Biochemist: This site mixes small and greasy side chains with exposed carboxylates, mostly on helices. How does a binder cover the nonpolar patches without stranding the charges?

Structural biologist: That is the problem posed by this HTH domain-containing protein from Micrococcales. The structures and binding effects we discuss are all computed, and none is measured.

Biochemist: The target sequence is: MPKGLIEETLTAISGVVRDADSAVSATEVATTLELSRVTVRRYLEHLVKTKQAVKQPRYGTPGRPEYEYRWV

The binder, a nanobody, starts as: QVQLQESGGGLEQAGDSLRLSCAASGLTAVSVVTGWFRQAPGKEREFVAYIRGFTGSTYYTNSVKGRFTISRDNAKNTVYLQMNSLKPEDTAVYYCARITLGPNLLPEEGYAYWGQGTQVTVSS

Backbone model:
Amino acid sequence: MPKGLIEETLTAISGVVRDADSAVSATEVATTLELSRVTVRRYLEHLVKTKQAVKQPRYGTPGRPEYEYRWV
Amino acid sequence: QVQLQESGGGLEQAGDSLRLSCAASGLTAVSVVTGWFRQAPGKEREFVAYIRGFTGSTYYTNSVKGRFTISRDNAKNTVYLQMNSLKPEDTAVYYCARITLGPNLLPEEGYAYWGQGTQVTVSS
């Protein structure tokens, strides 16, 4: 278990990404789980670092670009 | 394969209690939101309650608040609806449904997966 991460939270976030039919944003995961976007992003970046997910820019949304994540 | 199956429906008298179960498979229980909807004869299906698997946070439609309690057991991938102080107006087919990705938790259009329904009948 990586330092600063909680196993149950990692399981929940992983499940959202894995169960989704398409790539998901930190905002979508946060809304579904009732977590902060900052917290969710920390776990999503961990999944990318450990190669369980990939991230890519999400285009076509107004404002600041947002990343999306897909389970590998 | 995602599957949802309701059970526990039946015939009750006003003032009685009944507990419905929604047994699920194929999704990560802690990651989803589960809702109950109901459809009375001749009416549109309406939202009753939801629960988030992760936080356990709940929301109820006004007509059942204080009488119905939604709960979950993530280890069994099961959600329950405890229905106390039943009224004839609660007579309906009750459906459980699940969302894998927010944000629309109240309208039925936000729910991707549905059970087949269980009949609850409350006589006066």
């Amino acid at each position: 278990m990586p330092k600063g991460l909680i196993e149950e939270t990692l399981t929940a976030i992983s499940g959202v990404v894995r169960d989704a039919d398409s790539a998901v944003s930190a905002t979508e995961v946060a809304t579904t789980l009732e977590l902060s976007r900052v917290t969710v992003r920390r776990y999503l970046e961990h999944l990318v670092k450990t190669k369980q997910a990939v991230k890519q820019p999400r285009y076509g949304t107004p404002g600041r670009p947002e990343y999306e994540y897909r389970w590998v | 394969q995602v599957q949802l199956q309701e059970s526990g429906g039946g015939l009750e008298q006003a003032g009685d209690s009944l507990r419905l179960s929604c047994a699920a498979s194929g999704l990560t229980a802690v990651s989803v939101v589960t809702g109950w909807f109901r459809q009375a004869p001749g009416k549109e299906r309406e939202f009753v309650a939801y629960i988030r698997g992760f936080t356990g946070s709940t929301y109820y439609t006004n007509s059942v608040k204080g009488r119905f309690t939604i709960s979950r057991d993530n280890a069994k991938n099961t959600v329950y609806l405890q229905m106390n102080s039943l009224k004839p107006e609660d007579t309906a087919v009750y459906y459980c449904a699940r969302i894998t990705l927010g944000p629309n938790l109240l309208p039925e259009e936000g729910y991707a997966y549905w059970g087949q329904g269980t009949q609850v009948t409350v006589s006066s």

Numbering runs sequentially along each chain, with no antibody scheme. Does Arg52Lys strengthen the binder's hold on the target?

Structural biologist: No, predicted binding gets much weaker. Arg52, in CDR2, forms a salt bridge with the target's Glu34 and hydrogen bonds to the backbone of its Thr31 and Thr32. With lysine, no reliable pose emerges. The charge survives, so the loss probably reflects arginine's reach and its fan of hydrogen-bond donors.

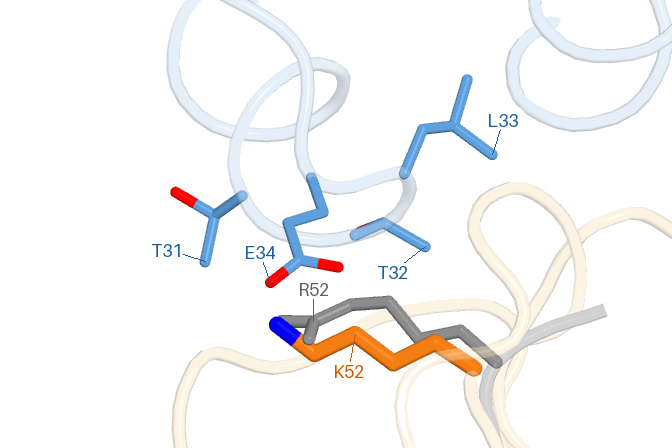
Arg52Lys is overlaid on the earlier pose near target Thr31, Thr32 and Glu34, with the old side chain gray, the new one orange and target residues blue. In every panel, a dashed line is a polar contact in that particular model; the text follows the consensus of the predictions, so the two can differ.

Biochemist: Would Val30Pro/Thr100Leu be preferred over the best design so far?

Structural biologist: No, the starting design is predicted to bind far better. Val30 in CDR1 rests against the target's Thr11 and Ala12, while Thr100 in CDR3 only grazes its Val16, Asp19 and Thr32. The variant has no dependable placement. Proline could distort CDR1, but this pair cannot separate the two effects.

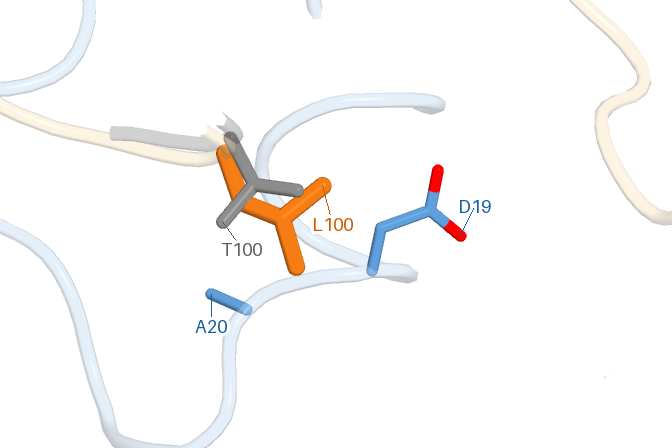
Thr100Leu is shown with target Asp19 and Ala20.

Biochemist: Where does Ser31Arg land relative to the best design so far?

Structural biologist: Far below it in the predictions. Ser31 in CDR1 hydrogen bonds to the backbone of the target's Ala12 and lies against Gly15 and Val16. Arginine yields no convincing complex, plausibly because a long side chain cannot fit so close to the helix.

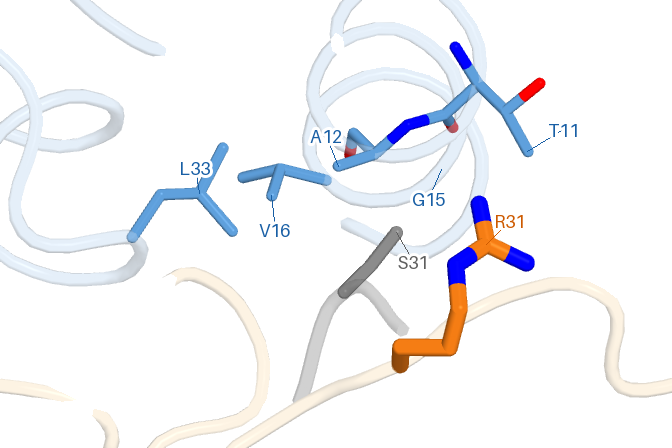
Ser31Arg is overlaid on the earlier pose near target Ala12, Gly15 and Val16.

Biochemist: What does Arg52Asn do to affinity?

Structural biologist: It lowers predicted affinity sharply, leaving the pose uncertain. Asparagine can donate hydrogen bonds, but it is neutral and probably too short to link the target's Glu34 with the nearby backbone as arginine does.

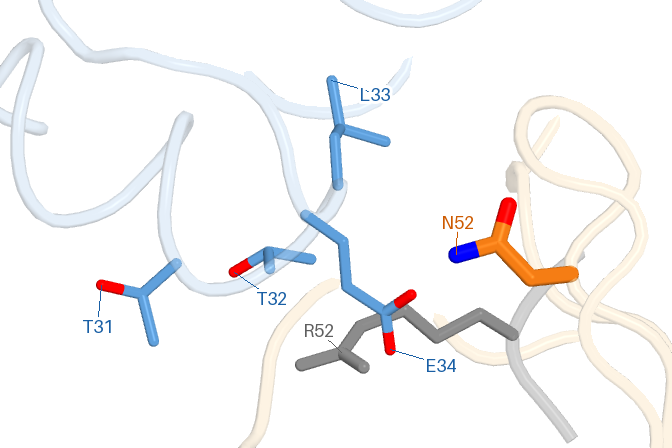
Arg52Asn is shown with target Thr31, Thr32, Leu33 and Glu34.

Biochemist: Is binding worse or better with Val30Leu/Ser31Arg?

Structural biologist: Much worse, as modelled. Both residues that meet the target's Ala12 grow, and no clear pose remains. Ser31Arg was already very damaging alone, so we learn little about leucine.

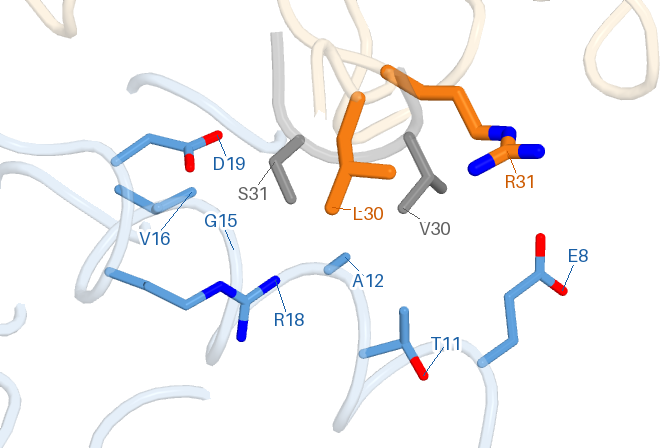
Val30Leu/Ser31Arg is overlaid on the earlier pose near target Thr11, Ala12, Gly15 and Val16.

Biochemist: What does Arg52Glu/Phe54Val do to binding?

Structural biologist: It greatly weakens predicted binding, with no trustworthy pose. Phe54 in CDR2 covers the target's Glu8, Thr9, Ala12, Leu33 and Leu35. Valine offers that patch less surface, and glutamate would put a negative charge beside the target's Glu34. Either could contribute.

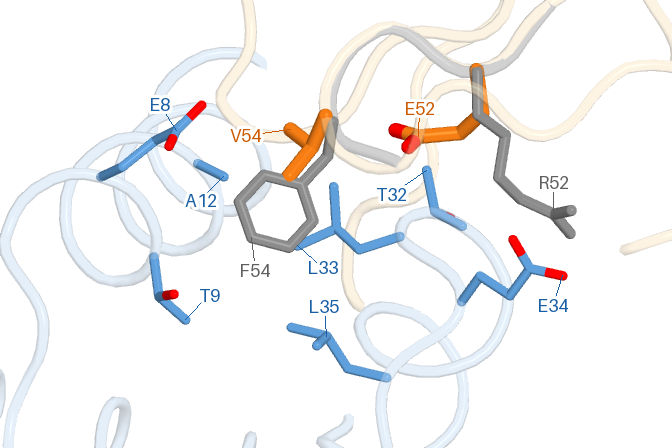
Arg52Glu/Phe54Val is overlaid on the earlier pose near target Ala12, Leu33, Glu34 and Leu35.

Biochemist: Does Thr28Phe tighten the binder's grip?

Structural biologist: No, it is predicted to loosen it greatly. Thr28 in CDR1 touches the target's Gly15 and hydrogen bonds to Arg18 and Asp19, also engaging Asp19 through a backbone hydrogen bond. The variant finds no settled position, perhaps because a bulky ring without a hydroxyl suits this charged edge poorly.

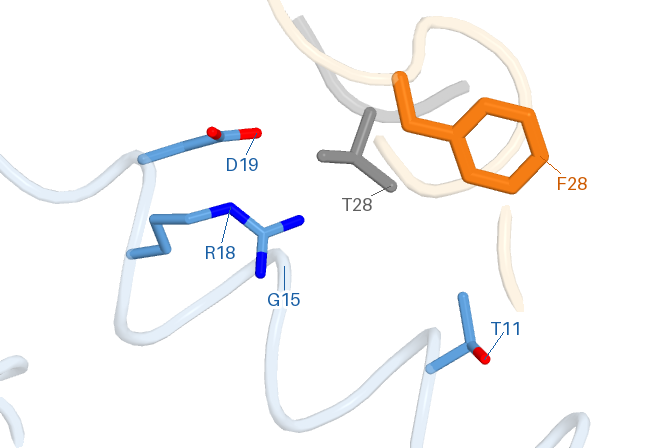
Thr28Phe is overlaid on the earlier pose near target Gly15, Arg18 and Asp19.

Biochemist: Would Thr34Ser/Arg52Lys be preferred for engaging the target?

Structural biologist: No, the best design so far is expected to bind much better. The binder's Thr34, in CDR1, has no consistent contact with the target. The pose is unresolved, as with Arg52Lys alone, so serine offers no evident rescue.

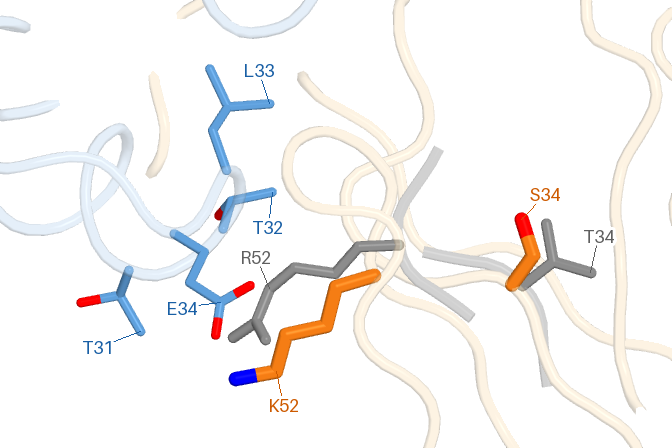
Thr34Ser/Arg52Lys is overlaid on the earlier pose near target Thr31, Thr32 and Glu34.

Biochemist: Where does Thr28Ser land?

Structural biologist: About on par in the predictions, so threonine stays. Serine keeps the backbone hydrogen bond to the target's Asp19, but the side-chain bonds and the Gly15 contact go. The binder's Val30 also loses target Thr11, and its Phe54 loses Glu8. That this costs so little suggests those contacts are individually dispensable.

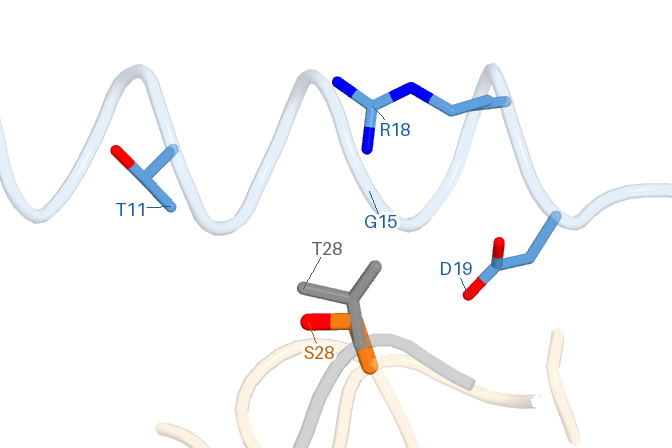
Thr28Ser is shown with target Thr11, Gly15, Arg18 and Asp19.

Biochemist: What does Arg52Tyr do to affinity?

Structural biologist: Computed affinity drops steeply, and no credible complex forms. Tyrosine has length and a hydroxyl, but it cannot make a salt bridge with the target's Glu34. Together with lysine and asparagine, it suggests that charge and donor geometry are needed together.

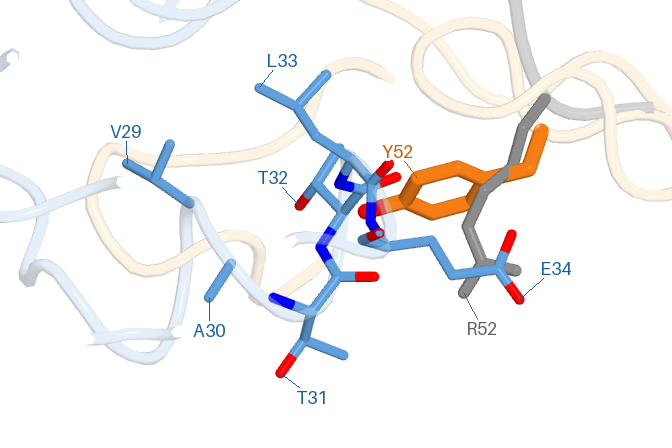
Arg52Tyr is overlaid on the earlier pose near target Thr31, Thr32 and Glu34.

Biochemist: Is binding worse or better with Ser57Ala?

Structural biologist: Far worse, by prediction. Ser57 in CDR2 hydrogen bonds to the target's Glu34, alongside the binder's Thr55 and Arg52. Alanine removes only the hydroxyl, yet the pose becomes unreliable. I infer that this carboxylate needs its surrounding donors to make up for displaced water.

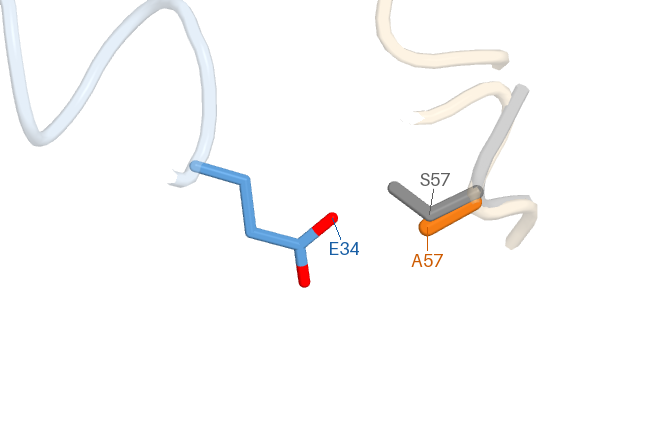
Ser57Ala is overlaid on the earlier pose beside target Glu34.

Biochemist: What does Phe54Ser do to binding?

Structural biologist: It weakens modelled binding severely. Serine still touches the target's Leu33 and adds a hydrogen bond to its backbone, but it gives up Glu8, Thr9, Ala12 and Leu35. The new bond apparently cannot replace the nonpolar cover.

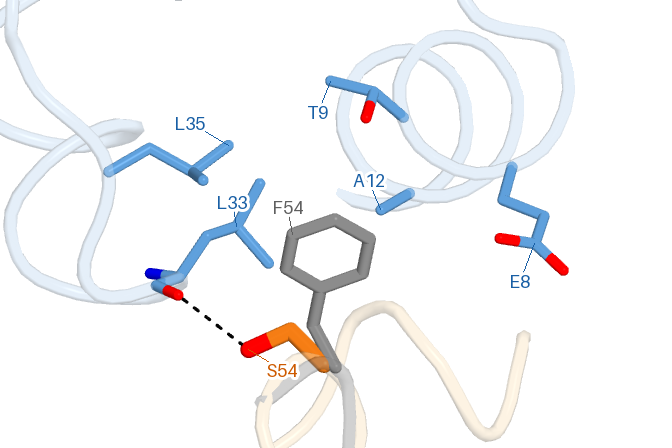
Phe54Ser is shown with target Glu8, Thr9, Ala12, Leu33 and Leu35.

Biochemist: Does Phe54Leu/Thr100Leu strengthen the binder's hold?

Structural biologist: Yes, it strengthens predicted binding and becomes the best design so far, so both substitutions carry forward. Leu54 still covers the target's Glu8, Ala12 and Leu35, though not Thr9 or Leu33. Where Thr100 only brushed the surface, Leu100 sits against the target's Val16, Asp19 and Ala20. The binder's Val30 gains Glu8 and its Leu101 gains Val29, while Thr28 lets go of Gly15 and Asp19.

Fuller nonpolar packing by CDR3 may explain the gain, but neither substitution is isolated. Since Leu100 is tolerated here, proline looks the likelier problem in Val30Pro/Thr100Leu.

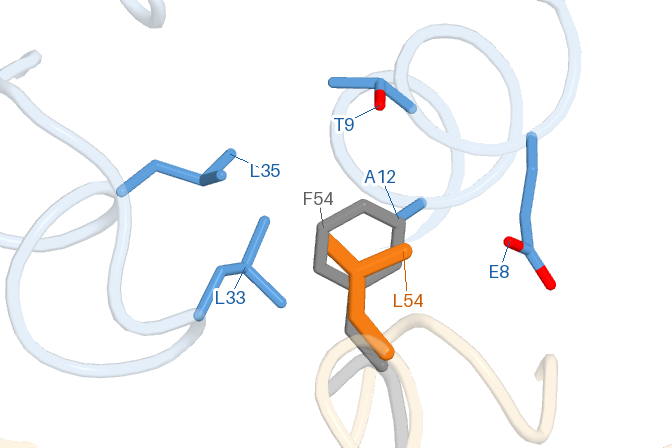
Phe54Leu is shown with target Glu8, Thr9, Ala12, Leu33 and Leu35.

Biochemist: Would Val30Tyr/Leu54Gly be preferred over that design?

Structural biologist: No, the best design so far is predicted to bind far better. The binder's Val30 and Leu54 both touch the target's Glu8 and Ala12, and the variant has no well-defined pose. Tyrosine may crowd the helix and glycine may leave the nonpolar patch bare, but I cannot divide the blame.

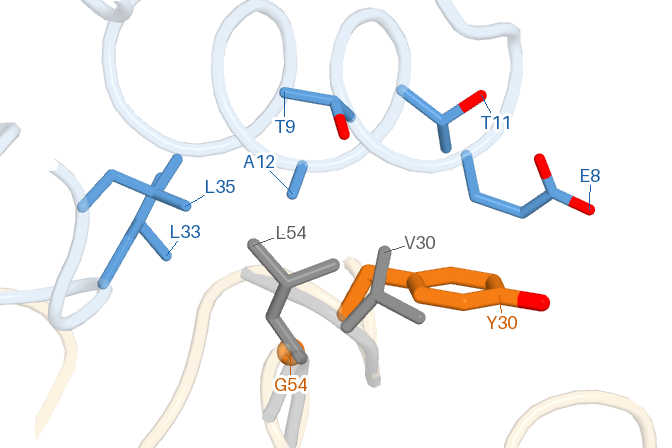
Val30Tyr/Leu54Gly is shown with target Glu8, Thr11, Ala12 and Leu35.

Biochemist: Where does Ser31Tyr land?

Structural biologist: Far below the best design so far, as computed. Tyrosine lies on the target's Ala12, Gly15 and Val16 and hydrogen bonds to Asp19, but serine's bond to the Ala12 backbone is gone. The binder's Thr28 also loses Arg18, and its Val30 loses Thr11 and Ala12. The ring seems to displace its CDR1 neighbours, which fits the size problem suspected with arginine.

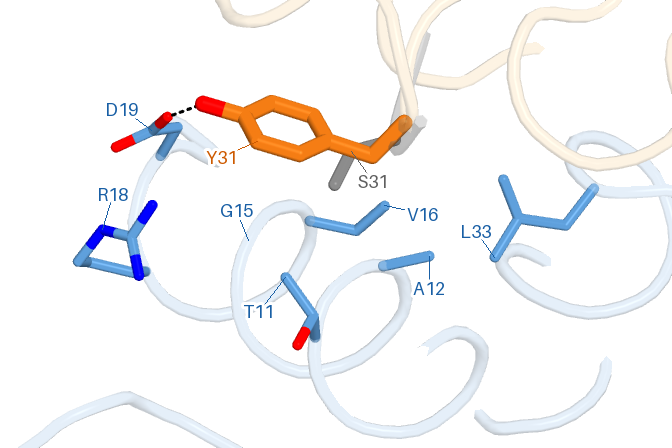
Ser31Tyr is shown with target Ala12, Gly15, Val16 and Asp19.

Biochemist: What does Val30Ser do to affinity?

Structural biologist: It raises predicted affinity, and the substitution is kept. Valine touched the target's Glu8, Thr11 and Ala12, whereas serine touches only Ala12 and shows no new hydrogen bond to the target. The contacts do not explain the gain. A smaller, polar residue may simply sit more comfortably here.

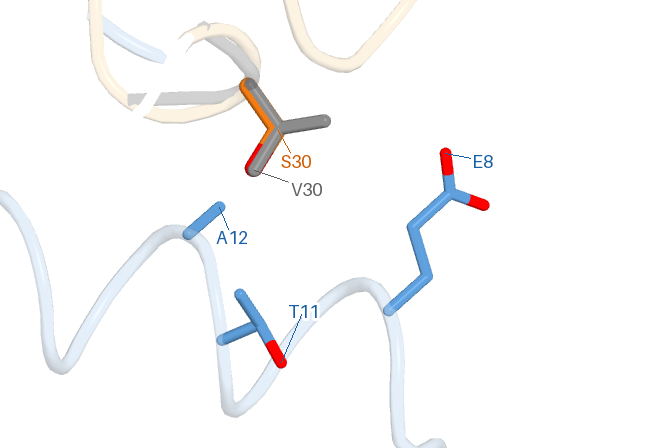
Val30Ser is shown with target Glu8, Thr11 and Ala12.

Biochemist: Which design is best overall?

Structural biologist: The one carrying Val30Ser/Phe54Leu/Thr100Leu. It has a confidently modelled interface and is predicted to bind far better than the start. Its sequence is: QVQLQESGGGLEQAGDSLRLSCAASGLTASSVVTGWFRQAPGKEREFVAYIRGLTGSTYYTNSVKGRFTISRDNAKNTVYLQMNSLKPEDTAVYYCARILLGPNLLPEEGYAYWGQGTQVTVSS

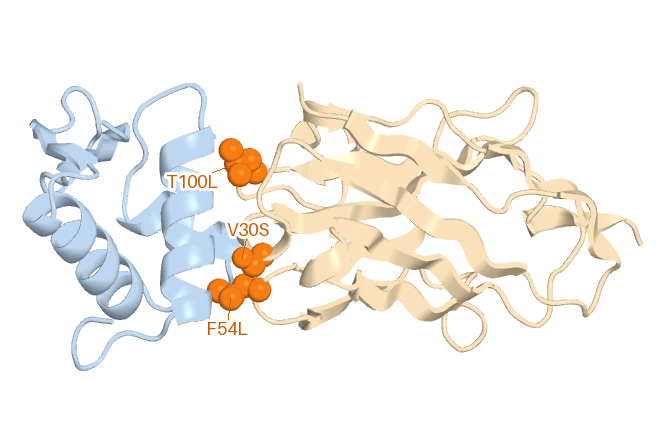
The whole final complex has the target in pale blue, the binder in pale orange and the side chains that differ from the start as orange spheres.

Biochemist: So what does this target want from a binder?

Structural biologist: The predictions favor a precise polar anchor with nonpolar packing nearby. The binder's Arg52, Thr55 and Ser57 surround the target's Glu34, while its Arg52 and Gly102 also make hydrogen bonds involving the backbone around target Thr32. Keep the arginine, for which even lysine is a poor substitute, and keep the hydroxyl at 57.

At binder position 54, they favor a sizeable hydrophobic side chain, such as leucine, over the target's Ala12, Leu33 and Leu35. In CDR3, they favor Leu100 against the target's Val16 and Ala20, at least when paired with Leu54, alongside Leu101 on its Val24 and Val29.

Where CDR1 meets the target helix from Ala12 to Asp19, they favor small polar residues: threonine or serine at 28, and serine at 30 and 31. Avoid bulk at 28 and 31, be wary of proline or large residues at 30, and do not trade the nonpolar cover at 54 for a hydrogen bond.